# Shaping a minibinder against a gammaproteobacterial transmembrane protein

The surface this binder covers is mostly helical, with leucines, a methionine and an isoleucine lying among polar and charged side chains. It belongs to the target, a transmembrane protein from Gammaproteobacteria, whose sequence here may represent just one domain.

Target sequence: MPKRPSSKQRRFVFLTLSLIVFGMAYYTGNRYSDNTLPAIAGVLLRPPHPLPEFQLSSRDDTRFDQSQLEGSWSLLGFAEQTAQPSPLLRLTQVHNRFSAEPELQQQLRFIYIDDGSDPARHVMLEQIGERFLTLQGDPATLQEMRARFGATQGEEEAPLFLIGPAGRIHALFTSFQEGASIAADIKTLINHYR

Starting binder, 89 residues: SLKPLKYLSKDEIEEYEKEAKKLSHDGVYISQSVYDFVEKMDMKLLSDEIIEVMIAQYINDDGTIEEVRYLKTVLILGVVHKYIEEQNQ

Predicted starting complex, target first:
Amino acid sequence: MPKRPSSKQRRFVFLTLSLIVFGMAYYTGNRYSDNTLPAIAGVLLRPPHPLPEFQLSSRDDTRFDQSQLEGSWSLLGFAEQTAQPSPLLRLTQVHNRFSAEPELQQQLRFIYIDDGSDPARHVMLEQIGERFLTLQGDPATLQEMRARFGATQGEEEAPLFLIGPAGRIHALFTSFQEGASIAADIKTLINHYR
Amino acid sequence: SLKPLKYLSKDEIEEYEKEAKKLSHDGVYISQSVYDFVEKMDMKLLSDEIIEVMIAQYINDDGTIEEVRYLKTVLILGVVHKYIEEQNQ
Repeated sequence: MPKRPSSKQRRFVFLTLSLIVFGMAYYTGNRYSDNTLPAIAGVLLRPPHPLPEFQLSSRDDTRFDQSQLEGSWSLLGFAEQTAQPSPLLRLTQVHNRFSAEPELQQQLRFIYIDDGSDPARHVMLEQIGERFLTLQGDPATLQEMRARFGATQGEEEAPLFLIGPAGRIHALFTSFQEGASIAADIKTLINHYR
Repeated sequence: SLKPLKYLSKDEIEEYEKEAKKLSHDGVYISQSVYDFVEKMDMKLLSDEIIEVMIAQYINDDGTIEEVRYLKTVLILGVVHKYIEEQNQ
């Protein structure tokens, strides 16, 4: 007897269908230039999207700009007041999936761009562990950056972005994708671009 | 004192797992070091979102705990227990 689908299963089916349609359109536009595509559940950007220019501050008021994302993989999320689950929660879930994999953990940085609405977030994020970085910007700056990173406006508006060592955006992961699935995609992409 | 899980004996690991499971059921068994950690936490800085993030640092969304993090899980569950008690007053 088939089980009644949960709300997460219905969201997953919608997400999967949307990702297939988006991936097919993207793949068709690039297939004549590429020999292989990594198989991931998230949204693969082909070609990888250039990072927009930005300048933010870290918790200790040190400047941080887009050039500092080079040399390492980074998973980046923006504060979004209406997103459920929150990008901070989703980043933390993915980070925990790498806790038993120190070699991959050393290749991946986790970055949260906070809007300053909750000062306790900065204290908490500094305690999470190695390679977790908090940046701060005002809400208008974050909204503009999210749009320039390729995020859409709407209920799916809080994607996480995977940025490669060359400073380009390789993938995005919508709020419908769970932490284990995101972690698997990241491992696939890191191994693909070895 | 705290040790990385890879250096703990099998008996010590089983003891920490038993304590963590107690915290996830109906009550909190808190060692003195967990109690001291909880007492230093400023509960006014916590919110439902921050509590979820604190749980997510150590407990996956499917309820599993990564092998090396059982003692830190006990510490966080102590903070969660105290937060819930204060919300119910």

Every structure and outcome here is computed, with nothing measured in the lab. Each step makes one change to the binder and is compared with the best design so far.

## Helix 3 and the loop that follows it

Problem 1. The binder's Q57, in helix 3, packs against the target's T92 and I128. What does Q57V do?

Solution. Computed binding goes down, and the complex has no reliable pose. Valine may be too short to reach across this site.

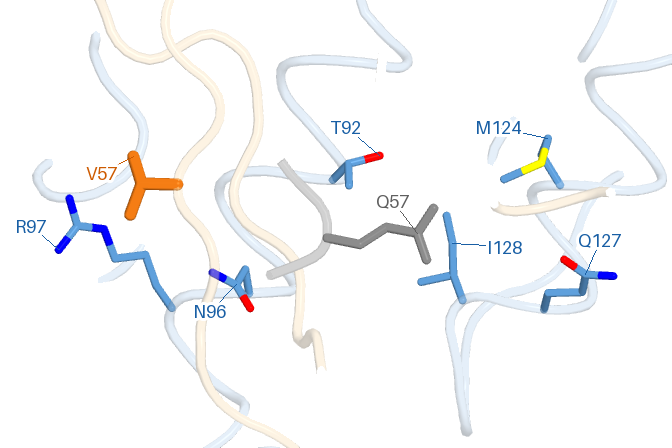
Q57V on the earlier design's pose, near target T92 and I128, with the old side chain gray, the new one orange and target residues blue. These views use one predicted model apiece and draw its polar contacts as dashes; the discussion ignores those that don't recur across predictions.

Problem 2. Can Q57E, which keeps glutamine's length, serve against the target's T92 and I128?

Solution. The change is expected to hurt, and the binder's placement becomes uncertain. A negative charge is probably costly to bury beside isoleucine.

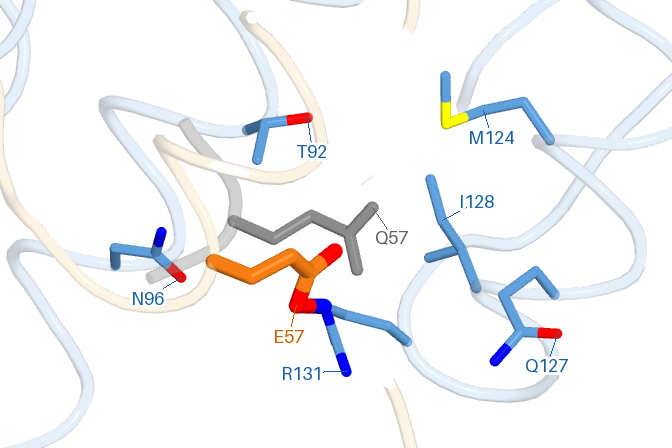
Q57E with target T92, I128 and R131.

Problem 3. The binder's loop residue D61 forms a salt bridge with the target's R97 but also lies near the like-charged target E178. How does D61N fare?

Solution. Predicted binding is weaker, with no dependable pose. Neutral asparagine would ease the repulsion, but the attraction it gives up seems to matter more.

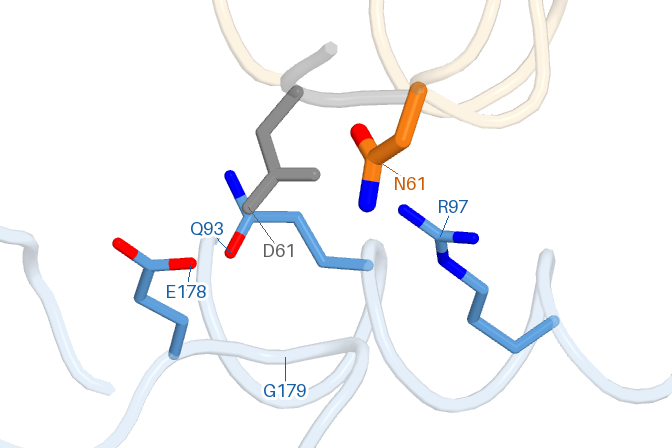
D61N with target R97 and E178.

Problem 4. Next in the loop, the binder's D62 also pairs with the target's R97. What follows from D62L?

Solution. The variant is less likely to bind, by the model, and cannot be placed with confidence. Leucine offers arginine no countercharge, which may explain the loss.

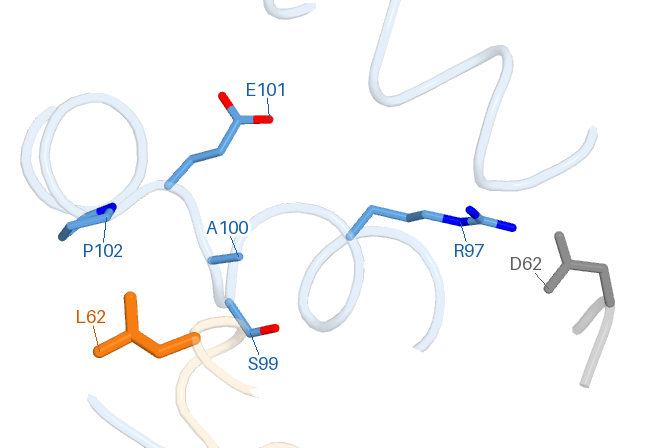
D62L on the earlier design's pose, near target R97 and A100.

Problem 5. The binder's N60, in the same loop, hydrogen bonds to the target's N96 and rests against its R97. What about N60D?

Solution. This is predicted to diminish binding, and no clear pose emerges. Aspartate lacks asparagine's hydrogen bond donor and might crowd a loop that is already acidic. The starting design remains the best so far.

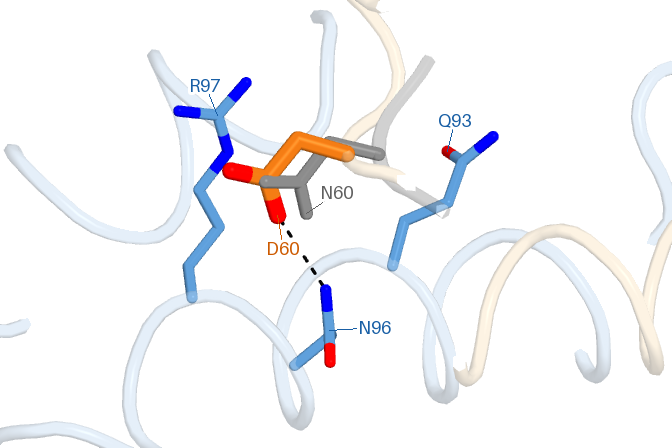
N60D with target N96 and R97.

## Along helix 3 and around it

Problem 6. The binder's E52, in helix 3, leans on the target's L89. What is the effect of E52S?

Solution. Computed binding goes up, and E52S is carried forward. Serine still packs against L89, so the contacts alone do not explain the gain. A small neutral side chain may sit more easily beside leucine than a charged one.

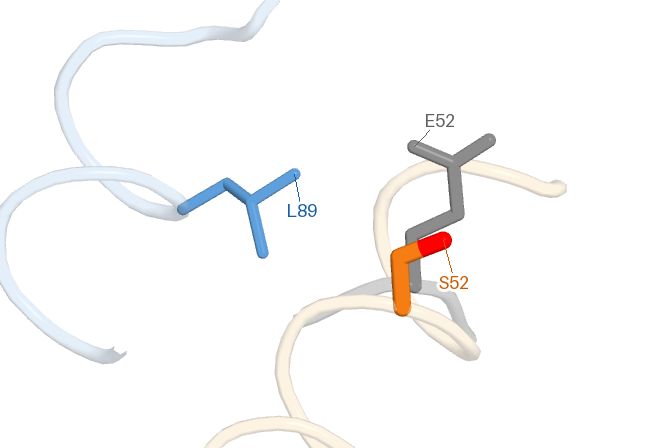
E52S with target L89.

Problem 7. In helix 2, the binder's M41 touches the target's V123. What happens with the aromatic replacement M41Y?

Solution. Predicted binding is much weaker, and the pose is unreliable. A rigid ring may not fit where flexible methionine does.

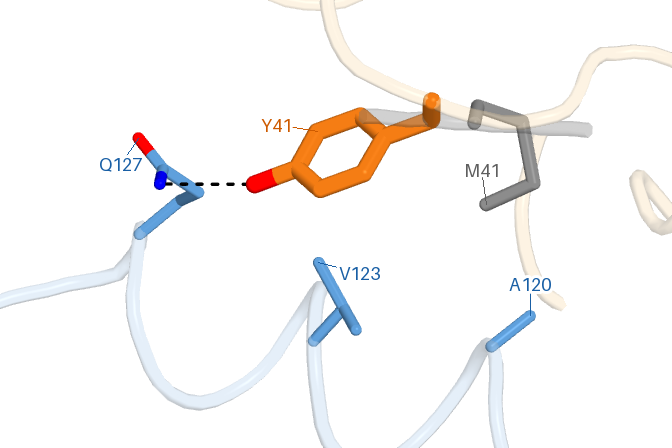
M41Y with target A120, V123 and Q127.

Problem 8. In the best design so far, the binder's Q57 packs against the target's T92 and hydrogen bonds to its Q127 and R131. How does Q57L compare?

Solution. Computed binding is about level, and the change is not kept. Leucine packs against target T92, Q127, I128 and R131. New hydrogen bonds join the binder's Y58 and S33 backbone to target Q127, and its A56 backbone to target N96. Meanwhile binder F37 leaves target M124, and binder E49 no longer packs on target S86 or sits close to target D118.

Taken with valine and glutamate, this suggests that position 57 needs reach and no charge, while its own hydrogen bonds are replaceable.

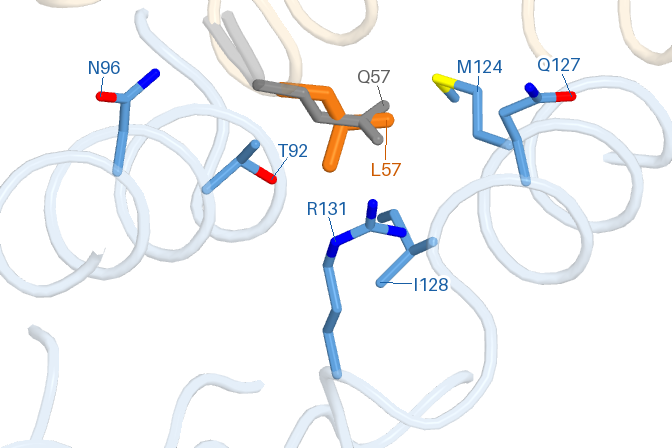
Q57L with target T92, Q127, I128 and R131.

Problem 9. The binder's D61 still pairs with the target's R97, close to target E178. What does the nonpolar D61L do?

Solution. Computed binding falls sharply, leaving no trustworthy pose. Both asparagine and leucine give up the salt bridge, so the charge is probably what counts.

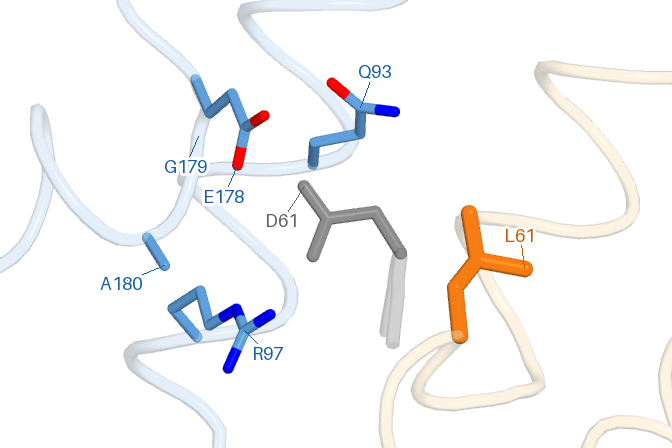
D61L with target R97 and E178.

## Around the target's P119 to Q127

Problem 10. The binder's L45, in the loop before helix 3, packs against the target's P119 and A120. How does its isomer do, in L45I?

Solution. The swap is expected to hurt badly, and the placement is uncertain. Isoleucine is just as hydrophobic, but branching next to the backbone may disturb the loop.

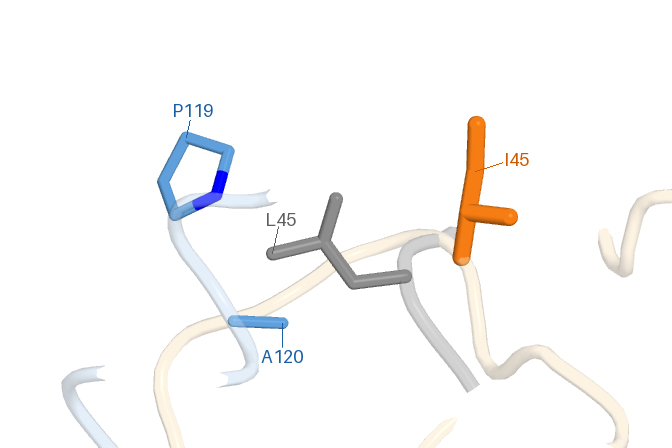
L45I with target P119 and A120.

Problem 11. What if L45A puts a small side chain against the same target residues, P119 and A120?

Solution. Predicted binding is weaker, though less so than with isoleucine. Alanine keeps the contact with A120 and loses P119. Here, too little bulk seems less costly than bulk of a different shape.

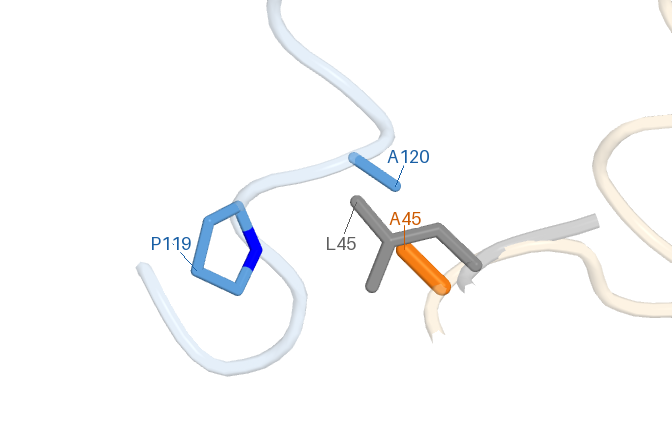
L45A with target P119 and A120.

Problem 12. The binder's I50, in helix 3, lies against the target's A120, R121 and M124. What comes of I50D?

Solution. The variant is far less likely to bind, by the model, and has no convincing pose. Even with arginine nearby, aspartate probably cannot replace nonpolar packing on alanine and methionine.

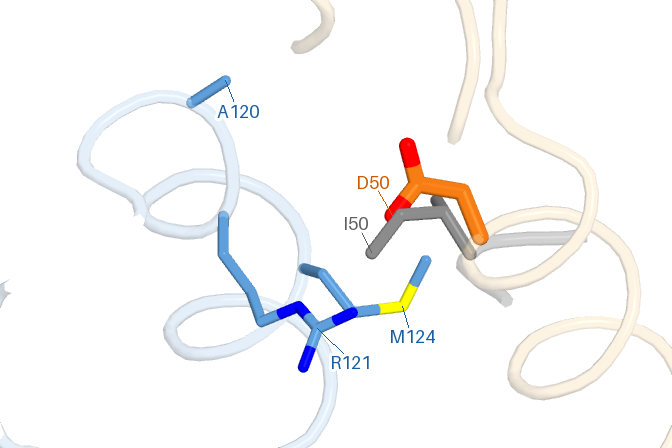
I50D with target A120, R121 and M124.

Problem 13. The binder's Y58, at the end of helix 3, only grazes the target's N96 and Q127. What does Y58I do?

Solution. Computed binding drops steeply, and the pose is in doubt. Such light contacts do not account for this; the ring may help support the binder's own fold.

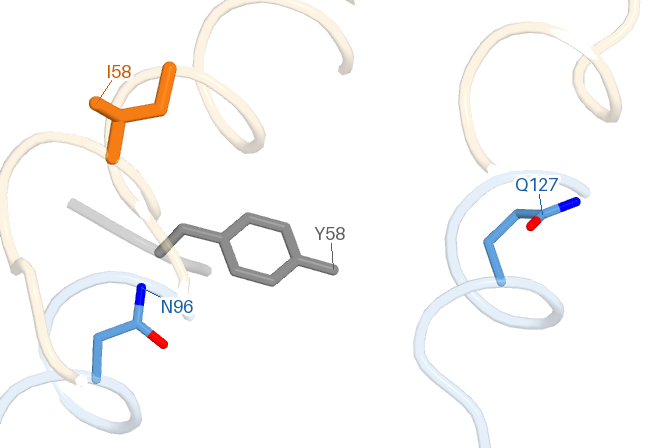
Y58I with target N96 and Q127.

Problem 14. The binder's E49, in helix 3, packs against and hydrogen bonds to the target's S86. It also forms a salt bridge with target R121, near the like-charged target D118. How does E49Q fare?

Solution. It is predicted to diminish binding greatly, with no reliable pose. Glutamine could still hydrogen bond, so losing the charge pair with R121 is the likely cause.

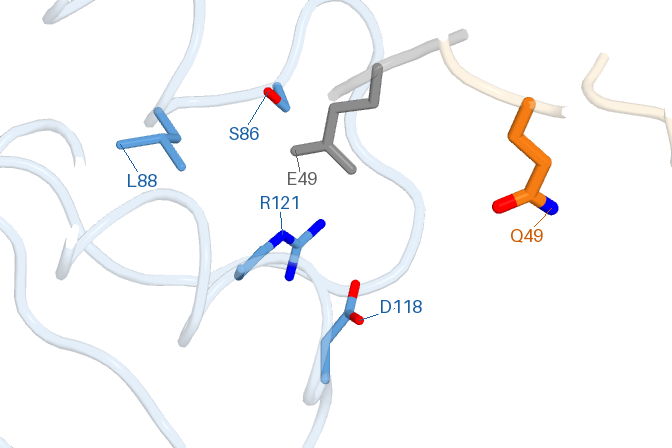
E49Q on the earlier design's pose, near target S86, D118 and R121.

Problem 15. The binder's M41 rests on the target's V123. What about M41K, which is also long and flexible?

Solution. Predicted binding is far weaker, and the binder cannot be placed reliably. Given the tyrosine result, this position seems to need a side chain that is both pliable and nonpolar.

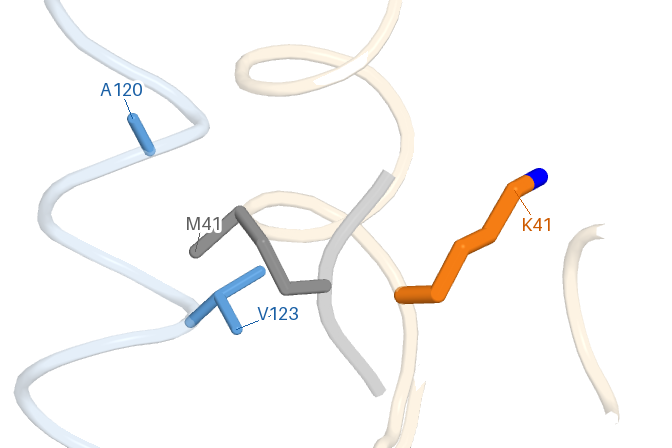
M41K with target A120 and V123.

## The binder's rim, around the start of helix 2

Problem 16. The binder's S33, in helix 2, just brushes the target's Q127. What does the longer side chain of S33Q bring?

Solution. Computed binding goes down. Glutamine makes no lasting contact with the target, and the contacts offer little explanation for the loss.

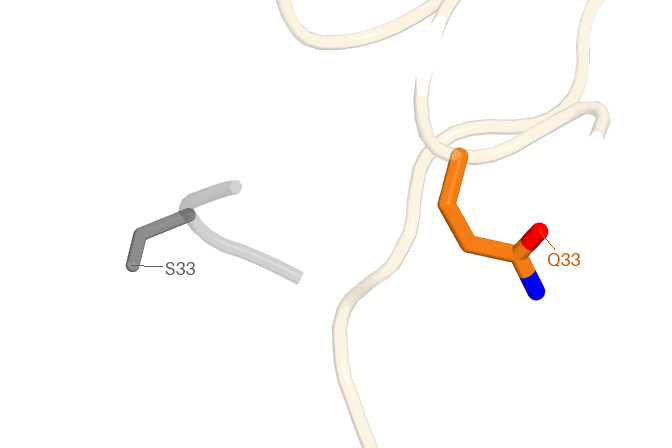
S33Q with the old binder laid onto the new pose, and no target residue close enough to draw.

Problem 17. The binder's loop residue I30 has no steady contact with the target. What is the effect of I30T?

Solution. The change is predicted to boost binding greatly, and it is kept. Threonine makes no steady contact either, but the pose shifts. The binder's M54 and Q57 gain packing on target I128, and its A56 backbone hydrogen bonds to target N96. Binder F37, M41 and L45 lose their contacts with target M124, V123 and P119, respectively. The effect is presumably indirect, with the more polar loop residue altering how the binder's helices settle.

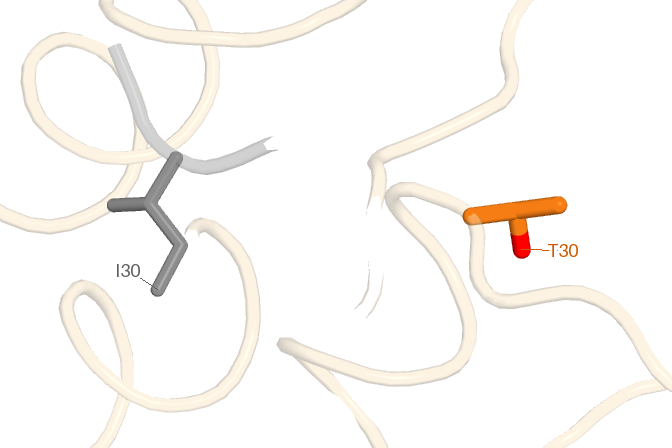
I30T with the old binder laid onto the new pose, and no target residue close enough to draw.

## What this target wants from a binder

The best design overall carries E52S and I30T. Its predicted binding is far stronger than that of the starting design, and its interface is modelled with confidence.

Final binder: SLKPLKYLSKDEIEEYEKEAKKLSHDGVYTSQSVYDFVEKMDMKLLSDEIISVMIAQYINDDGTIEEVRYLKTVLILGVVHKYIEEQNQ

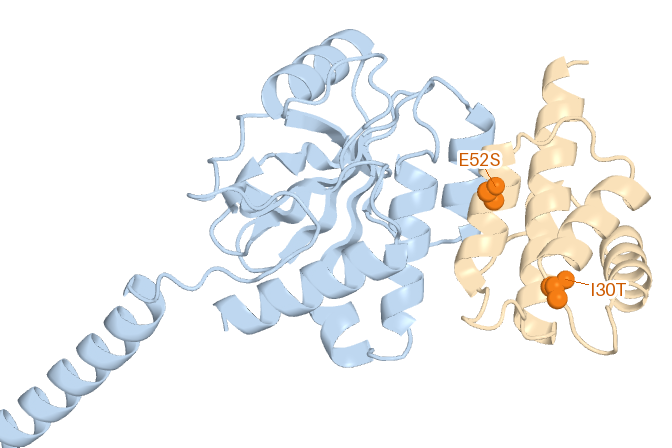
The final complex, with the target pale blue, the binder pale orange and the side chains that differ from the start as orange spheres.

The predictions favor a nonpolar core on the binder's helix 3, with I50, V53, M54 and A56 covering the target's L88, L89, T92, A120, M124 and I128. Position 57 suits an uncharged side chain with reach, such as glutamine or leucine, and position 52 does better with serine than glutamate. In the final model, helix 4 adds I76, V79, V80, Y83 and I84 against the target's P119, A120, V123, M124 and Q127, though no step tests them.

At the edges, the predictions favor acidic side chains at binder positions 49 and 61, paired with the target's R121 and R97. The binder's A56 and I59 backbones hydrogen bond to target N96, and its Y58 rests on target R131. Away from the interface, threonine is preferred to isoleucine at binder position 30.

The modelled results argue against neutralizing E49 or D61, placing an acid at binder position 50, 57 or 60, or shortening Q57 to valine. They also favor leaving the binder's S33, M41, L45, Y58 and D62 alone, although those were tested only before the pose shifted.